The target was the toxin ParE1/3/4 from Micrococcales.

Target sequence: MSVRRVVTSASADEDILGAIDYYVLSGAIDAASGFIDALQDAKDLIAEFPAIGSSRFALETEILDLRDVGVKRFPFIIFYTDDADAVRIHRVLHNSRDLPVGLAGA

Starting nanobody, numbered sequentially along the chain: EVQLVESGGGQVETGGSLRLSCQASGSISSLYAMAWFRQRPGKEREFVATIRIKDDRTTYGSSVKGRFTISRDNAKSTVYLQMNSLKPEDTAVYYCYALGVRIESWGQGTQVTVSS

Predicted complex (target, then binder):
């Protein structure tokens, strides 16, 4: 069992930075730090187990290999595919504000 | 694991300027952000300014926008806070903050006092 390389798209990078900015600007520093660490834990999980994520949005988005996992204790979902070269994170979206509109632009 | 050392605090008159520096103990290139917070007498710590390390995008608290500027120098592993048009309300201990994967670090704080 090999650990896959995990990469983030430009859109995912902006999603992540936006979430961090939100917590920092609101003074929720513990949340910002917790989010970063929980996000890294989720990345480590899909690197080791790429097939662990749900496929519940694959049909709706017509992205057949699309999977998702939650960021533990935070209202964010990682959307990714297990590509030939890497596990590719496409979006990191807030589960009550961005879905499914955020996925439509993927 | 990142140690932060602030400098540049002191006493200035209303309308004056100060530049705060925050030197990190190692490279800052892997961090998500560096930031400044302050704690005014009798108040909770509040956000002042942040700079995103990846793209240098900056954001400011409403009370300092237009007067303060955050910047960085990667070669020196240093973040700056240029404070212009200082007011008595800016009197506070200013704290440097670094944020990254498994990294949440605060400096010891530097006192800024703005006299009438």
């Amino acid at each position: 069992m090999s650990v896959r390389r995990v990469v983030t798209s430009a859109s995912a990078d902006e999603d992540i930075l936006g979430a961090i900015d939100y917590y920092v600007l609101s003074g929720a520093i513990d949340a910002a730090s917790g989010f970063i660490d929980a996000l890294q834990d989720a990345k480590d999980l899909i690197a080791e187990f790429p097939a662990i994520g749900s496929s519940r949005f694959a049909l709706e988005t017509e992205i057949l290999d699309l999977r998702d996992v939650g960021v533990k204790r935070f209202p964010f979902i990682i959307f990714y595919t297990d590509d030939a070269d890497a596990v590719r994170i496409h979006r990191v979206l807030h589960n009550s504000r961005d879905l499914p509109v955020g996925l439509a632009g993927a | 694991e990142v140690q932060l050392v602030e400098s540049g605090g002191g006493q200035v008159e209303t309308g004056g300027s100060l530049r705060l520096s925050c030197q990190a103990s190692g490279s800052i290139s892997s961090l998500y952000a560096m930031a400044w917070f302050r704690q005014r007498p009798g108040k909770e710590r509040e956000f002042v300014a942040t700079i995103r390390i990846k793209d240098d995008r900056t954001t400011y608290g409403s009370s300092v926008k237009g007067r303060f500027t955050i910047s960085r120098d990667n070669a020196k592993s240093t973040v700056y806070l240029q404070m212009n048009s200082l007011k008595p309300e800016d009197t506070a201990v200013y704290y440097c903050y670094a944020l990254g994967v498994r990294i949440e670090s605060w400096g010891q704080g530097t006192q800024v006092t703005v006299s009438s």

All structures and outcomes described here are unverified predictions from a structural model, and none was measured.

Under V101T, the predicted affinity of the binder moved downward. In the starting design, this CDR3 valine lay against target I36 and Q40, whereas the variant could not be placed on the target with confidence. Threonine has nearly the shape of valine but trades a methyl for a hydroxyl, which probably suited the nonpolar I36 less well. The starting design remained the incumbent, the best design so far.

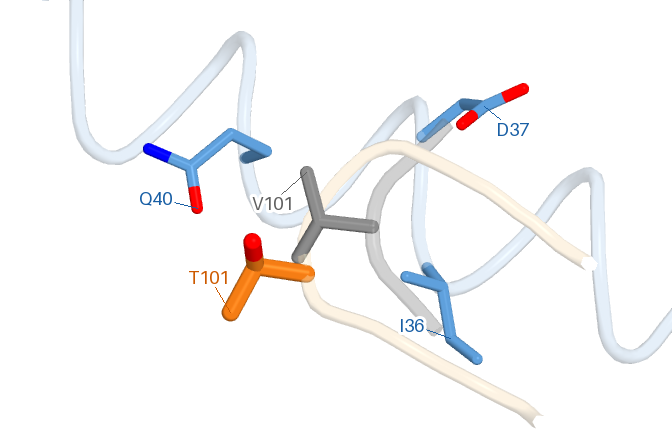
V101T is shown with target I36, D37 and Q40, with the old side chain in gray, the new one in orange and target residues in blue. Only one of the repeated predictions is pictured each time, with dashes for its possible hydrogen bonds; the discussion ignores those that don't recur across predictions.

The R52Y replacement in CDR2 was predicted to enhance affinity for the target. The arginine had touched target L17 and formed a salt bridge with D21. Tyrosine kept L17, added packing against I20 and D21, and hydrogen-bonded to both the side chain and backbone of D21. Its broad ring and polar tip apparently outweighed the loss of the salt bridge and of binder Y32's contact with target L17. This variant became the incumbent.

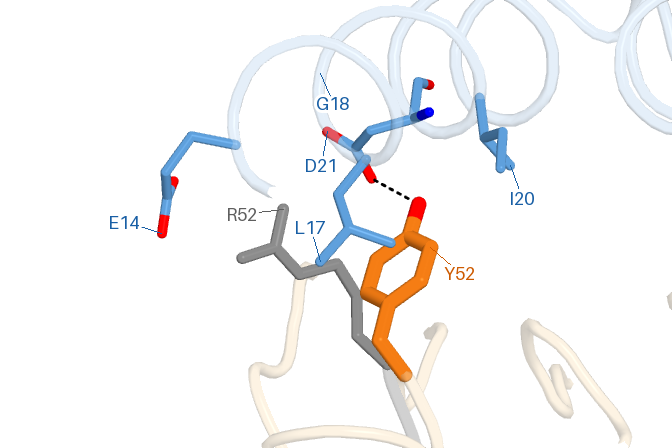
R52Y is shown with target E14, L17, G18, I20 and D21.

Modelled binding, given R102M, dropped sharply. This CDR3 arginine had formed salt bridges with target D37 and D41, along with packing and backbone hydrogen bonds at D37. Methionine is long and flexible but uncharged, so it could not pair with those acids. That may be why no reliable binding arrangement emerged, and R102 was retained.

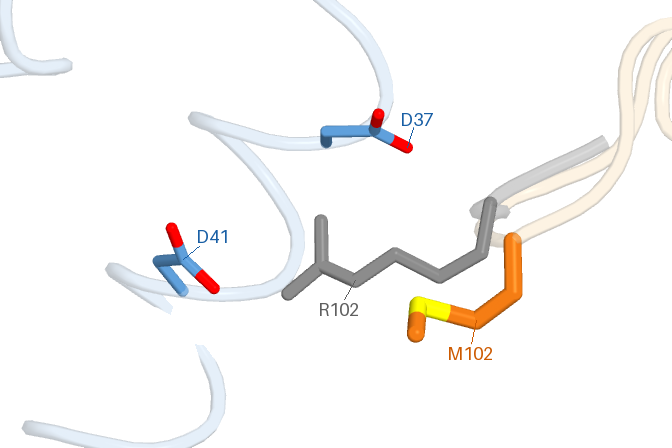
R102M is shown with target D37 and D41, with the variant laid onto the earlier design's pose.

Under E104K, the computed affinity moved upward. The CDR3 glutamate had rested on target S33 with its negative charge close to that of D30. Lysine preserved the S33 contact and removed the pairing of like charges. No new salt bridge appeared in this model, so relief of repulsion was the likeliest explanation. The incumbent now carried R52Y/E104K.

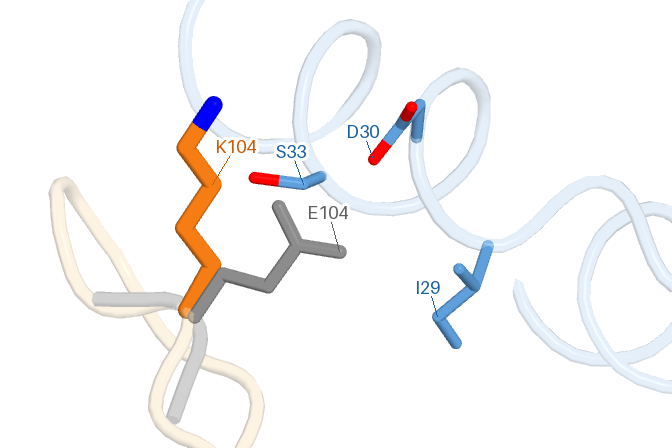
E104K is shown with target I29, D30 and S33.

The Y52W/G100F pair was predicted to reduce affinity greatly. Binder Y52 had packed on target I20 and D21 and hydrogen-bonded to D21, while G100, in CDR3, had only grazed target I36 and D37. Tryptophan lacks the tyrosine hydroxyl, and phenylalanine puts a ring where there had been no side chain. The variant had no dependable placement, and either change could have been responsible. Neither was kept.

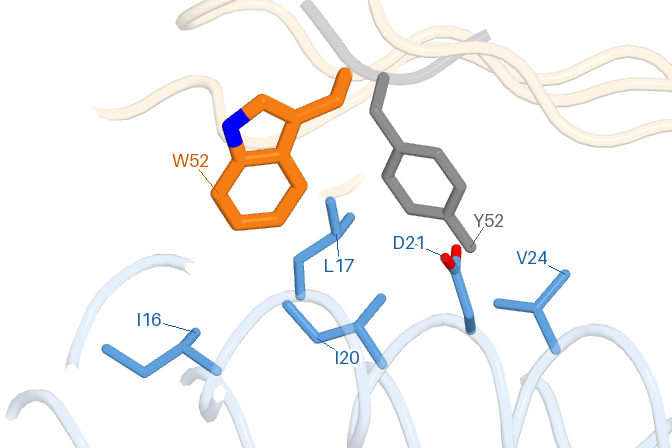
Y52W is shown with target I16, L17, I20, D21 and V24.

Predicted binding, given V101T on the current incumbent, dropped steeply. This time the complex could be inspected: threonine still touched target Q40 but had lost the valine's contact with I36. That supported the idea that a hydroxyl was a poor substitute for a methyl beside this hydrophobic residue. The valine stayed.

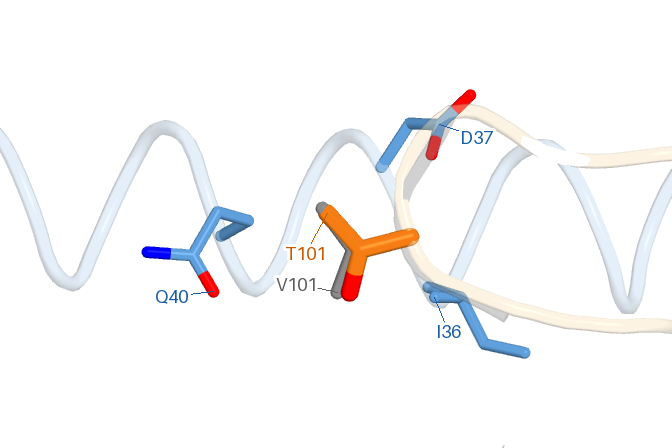
V101T is shown with target I36, D37 and Q40.

Under K54Y, the expected affinity moved downward. The CDR2 lysine had formed a salt bridge with target D13. Tyrosine hydrogen-bonded to D13 instead and lay against both D13 and L17. In this setting the added packing seemingly did not make up for the lost charge pairing, and the incumbent was unchanged.

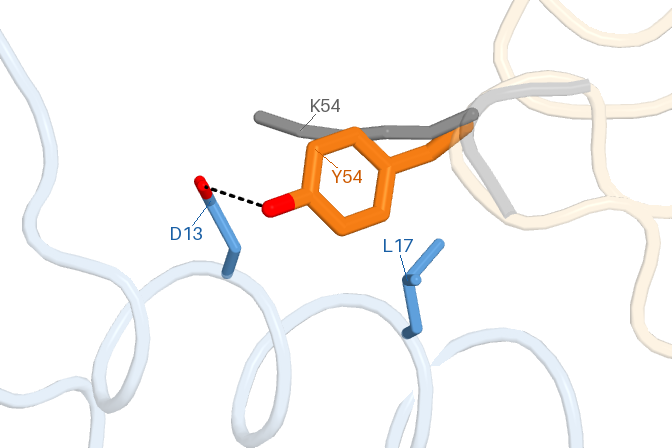
K54Y is shown with target D13 and L17.

The L99N replacement reduced predicted affinity by a wide margin. This CDR3 leucine had covered target A32, S33 and I36, a largely nonpolar stretch of helix. Asparagine is similar in size, but its amide needs hydrogen-bond partners, which that surface probably supplied poorly. The model could not settle on a complex, and L99 was kept.

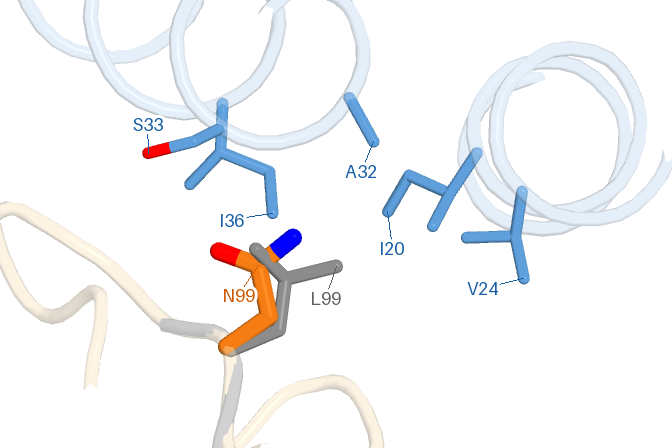
L99N is shown with target I20, V24, A32, S33 and I36.

Computed binding, given Y32L in CDR1, dropped. The tyrosine had spanned target I16, I20 and I36, whereas leucine reached only I36. Binder L99 also lost touch with target A32. Hydrophobicity alone was evidently not enough, and the reach of the ring seemed to matter for bridging these isoleucines. The replacement was discarded.

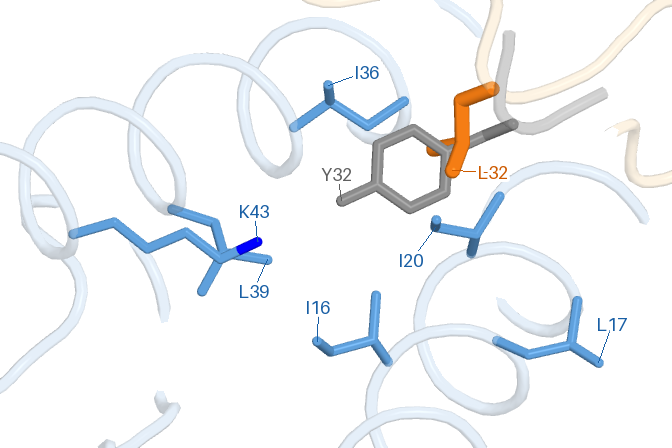
Y32L is shown with target I16, L17, I20, I36, L39 and K43.

Under D55A/R102K, the modelled affinity moved downward. In CDR2, alanine removed a negative charge near target E14 and only brushed L17. Lysine at binder position 102 kept the backbone hydrogen bond to target D37 but lost the salt bridge to D41. Elsewhere, binder R57 gained a salt bridge with target D21, while binder K54 lost its own with target D13. The lost charge pairs may have outweighed the gains, although the two replacements could not be judged separately. The incumbent stood.

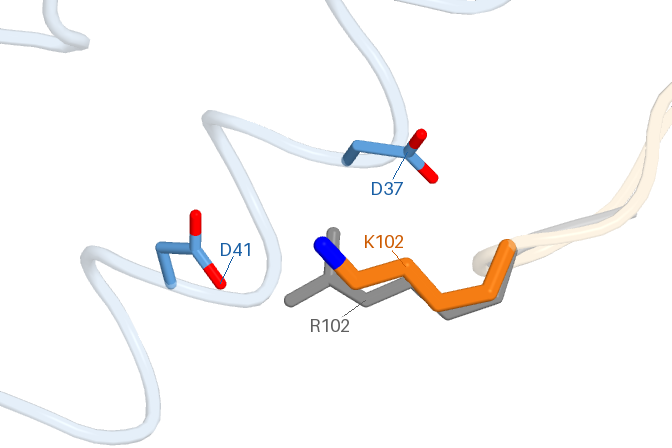
R102K is shown with target D37 and D41.

The K54Y/Y97L pair was predicted to enhance affinity greatly. Binder Y54 again exchanged the salt bridge with target D13 for a hydrogen bond and packing, and L97, in CDR3, touched target I29 as the tyrosine had. The wider interface shifted too. The binder's framework residue F37 gained target V24 and G27, and binder K104 gained target I29, while binder L99 lost target A32, S33 and I36.

Because K54Y alone had been unfavorable on the same incumbent, adding Y97L made the difference. The smaller leucine may have let the binder settle differently around target I29. Y97L was never tried alone, however, so the gain could have depended on the combination. Both replacements were carried forward, making the incumbent R52Y/K54Y/Y97L/E104K.

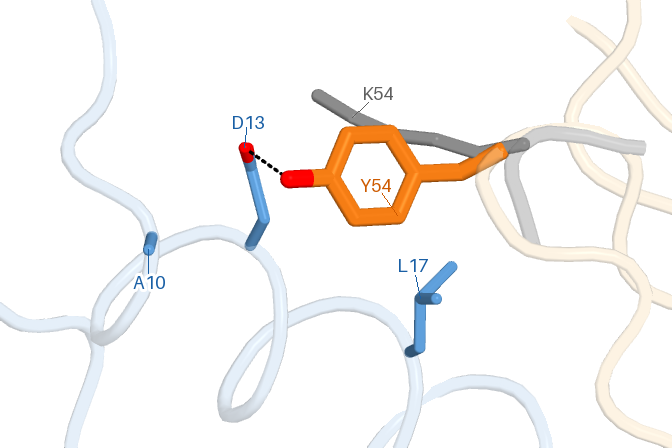
K54Y is shown with target A10, D13 and L17.

Predicted binding, given D55V, stayed about level. Valine removed the negative charge near target E14 and made contact with L17. Both changes looked helpful chemically, and the contacts did not explain why they brought no clear gain. The incumbent kept D55.

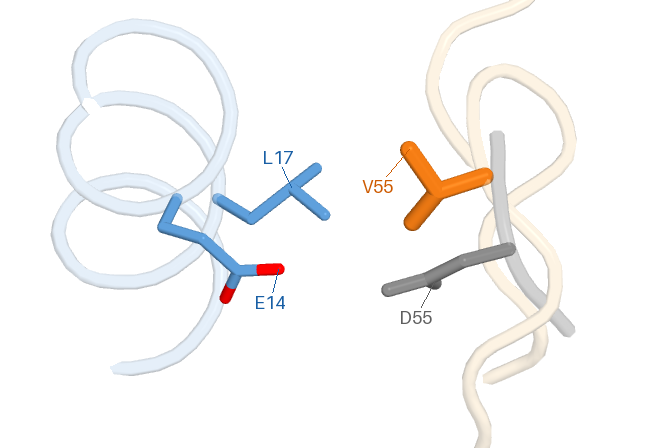
D55V is shown with target E14 and L17.

Under G100R, the computed affinity moved far downward. Like the glycine, arginine made only glancing contact with target I36 and D37, and it formed no salt bridge. Binder L99 even regained target I36, so lost contacts did not account for the result. One possibility was that CDR3 needed the backbone freedom or small size of glycine, which was retained.

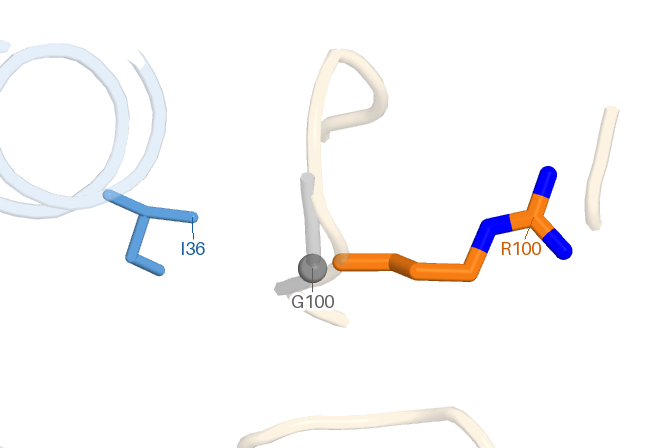
G100R is shown with target I36.

The Y52A/G100D pair was expected to reduce affinity severely. Alanine removed the ring that had lain across target L17, I20 and D21, along with its hydrogen bonds to D21. Aspartate put a negative charge where glycine had skirted target I36 and the acidic D37. Either change might explain why the model found no convincing complex, and both were set aside.

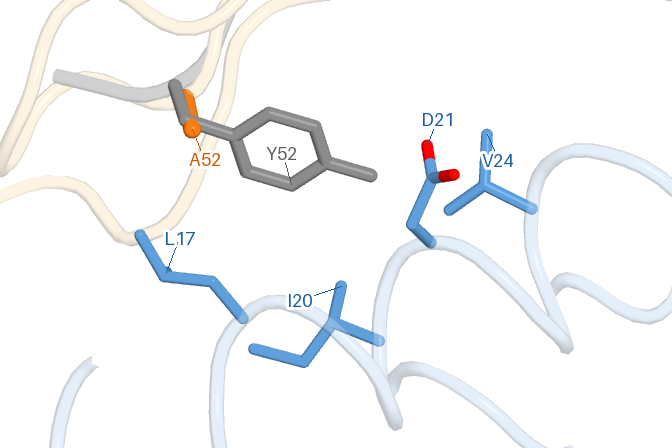
Y52A is shown with target L17, I20, D21 and V24, with the variant laid onto the earlier design's pose.

Modelled binding, given R102D, dropped. A backbone hydrogen bond to target D37 survived, as it did not depend on the side chain, but the salt bridges with D37 and D41 disappeared. The new carboxylate also sat close to that of D37, presumably turning attraction into repulsion. The incumbent kept its arginine.

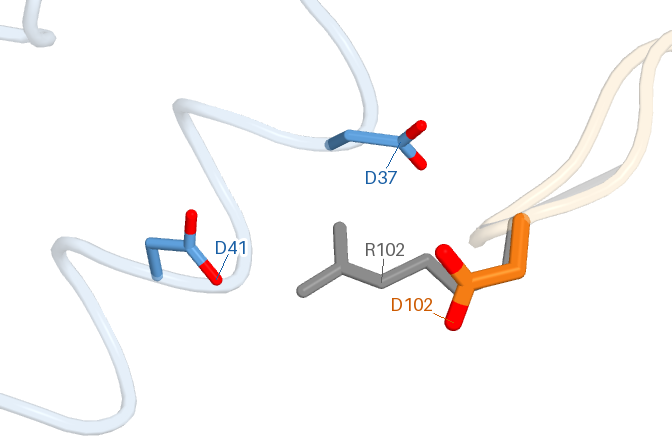
R102D is shown with target D37 and D41.

Under G100L, the predicted affinity moved far downward. Leucine might have been expected to improve on glycine's faint contact with target I36, but the variant's position on the target became uncertain. A charged and a nonpolar side chain had now each fared badly here on their own, which pointed to a constraint on space or loop shape. The glycine stayed.

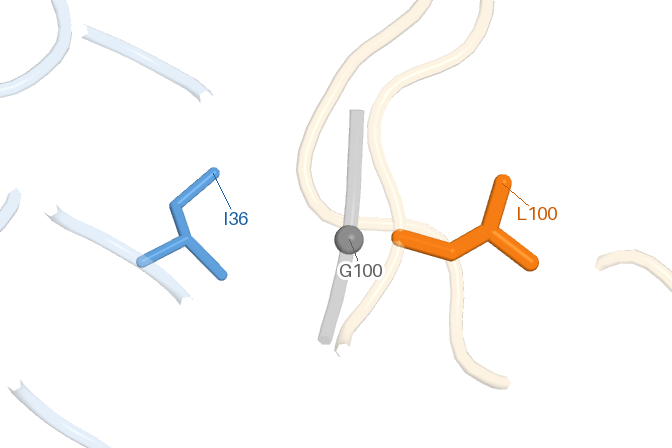
G100L is shown with target I36.

The Y52I replacement reduced computed affinity markedly. Isoleucine held on to target L17 but lost the packing on I20 and D21 and the hydrogen bonds to D21. Nearby, binder Y54 lost its hold on target D13. The tyrosine at position 52 therefore seemed to support its neighbor as well as make contacts of its own, and it was kept.

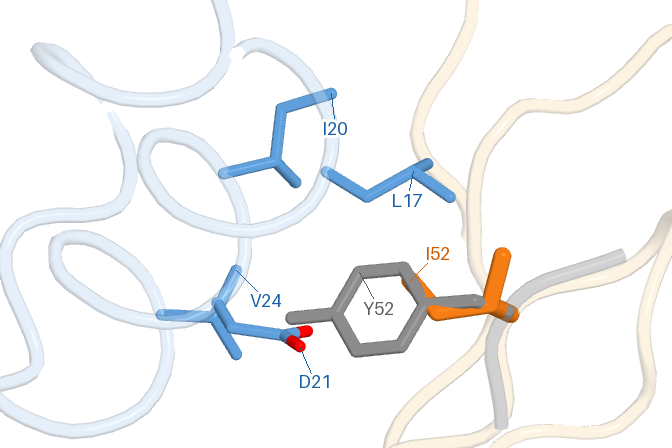
Y52I is shown with target L17, I20, D21 and V24.

Predicted binding, given G100L/R102H, dropped heavily, and no trustworthy complex was obtained. Leucine again displaced the glycine beside target I36 and D37. Histidine, shorter than arginine and mostly neutral, was unlikely to sustain the salt bridges to target D37 and D41. G100L had been very damaging alone, so the histidine's share could not be determined. Neither was adopted.

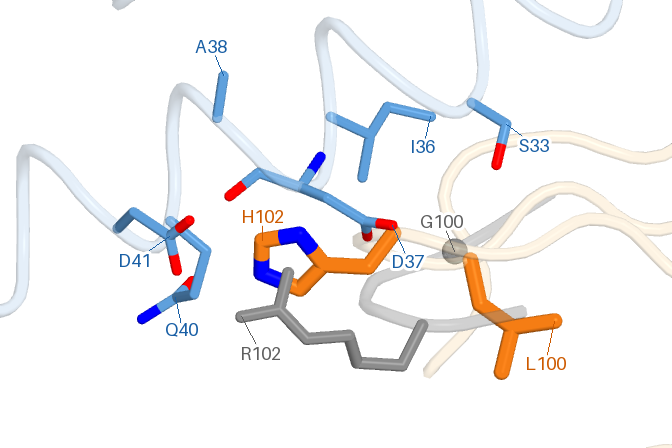
G100L/R102H is shown with target S33, I36, D37, A38, Q40 and D41, with the variant laid onto the earlier design's pose.

The best design overall was R52Y/K54Y/Y97L/E104K, with a confidently modelled interface and far stronger predicted binding than the starting nanobody. In its final model, binder K104 also formed a salt bridge with target D30, and binder R57 formed one with target E14.

Final sequence: EVQLVESGGGQVETGGSLRLSCQASGSISSLYAMAWFRQRPGKEREFVATIYIYDDRTTYGSSVKGRFTISRDNAKSTVYLQMNSLKPEDTAVYYCLALGVRIKSWGQGTQVTVSS

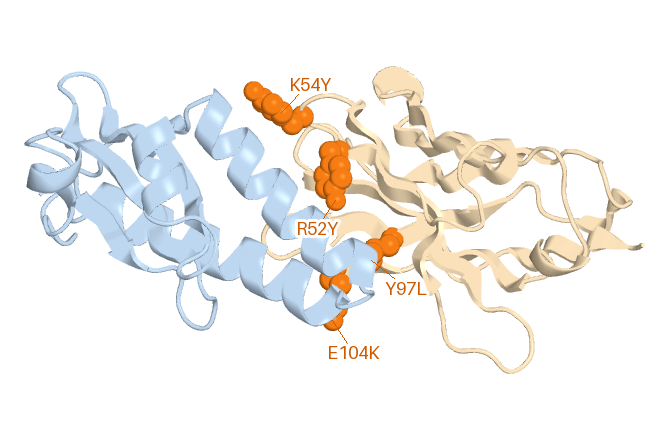
The whole final complex is shown with the target in pale blue, the binder in pale orange and the side chains that differ from the start as orange spheres.

For this largely helical surface, the predictions favored a binder that covered the hydrophobic residues and complemented the acids around them. Binder Y32 provided an aromatic ring across target I16, I20 and I36. Binder Y52 combined packing on target L17 and I20 with hydrogen bonds to D21. Binder F37, F47, L97 and W106 together covered target V24, L25 and I29, and L97 was favored in combination with Y54, which met target D13. Among the charged positions, the predictions favored arginine at binder position 102, facing target D37 and D41, and lysine at 104, beside target D30.

The predictions disfavored aliphatic replacements for binder Y32 or Y52, polar replacements for L99 or V101, and acids at 102 or 104. They also favored leaving binder G100 as glycine, even though it made almost no contact. Removing a like charge did not always help, since valine at binder position 55 brought no clear predicted gain.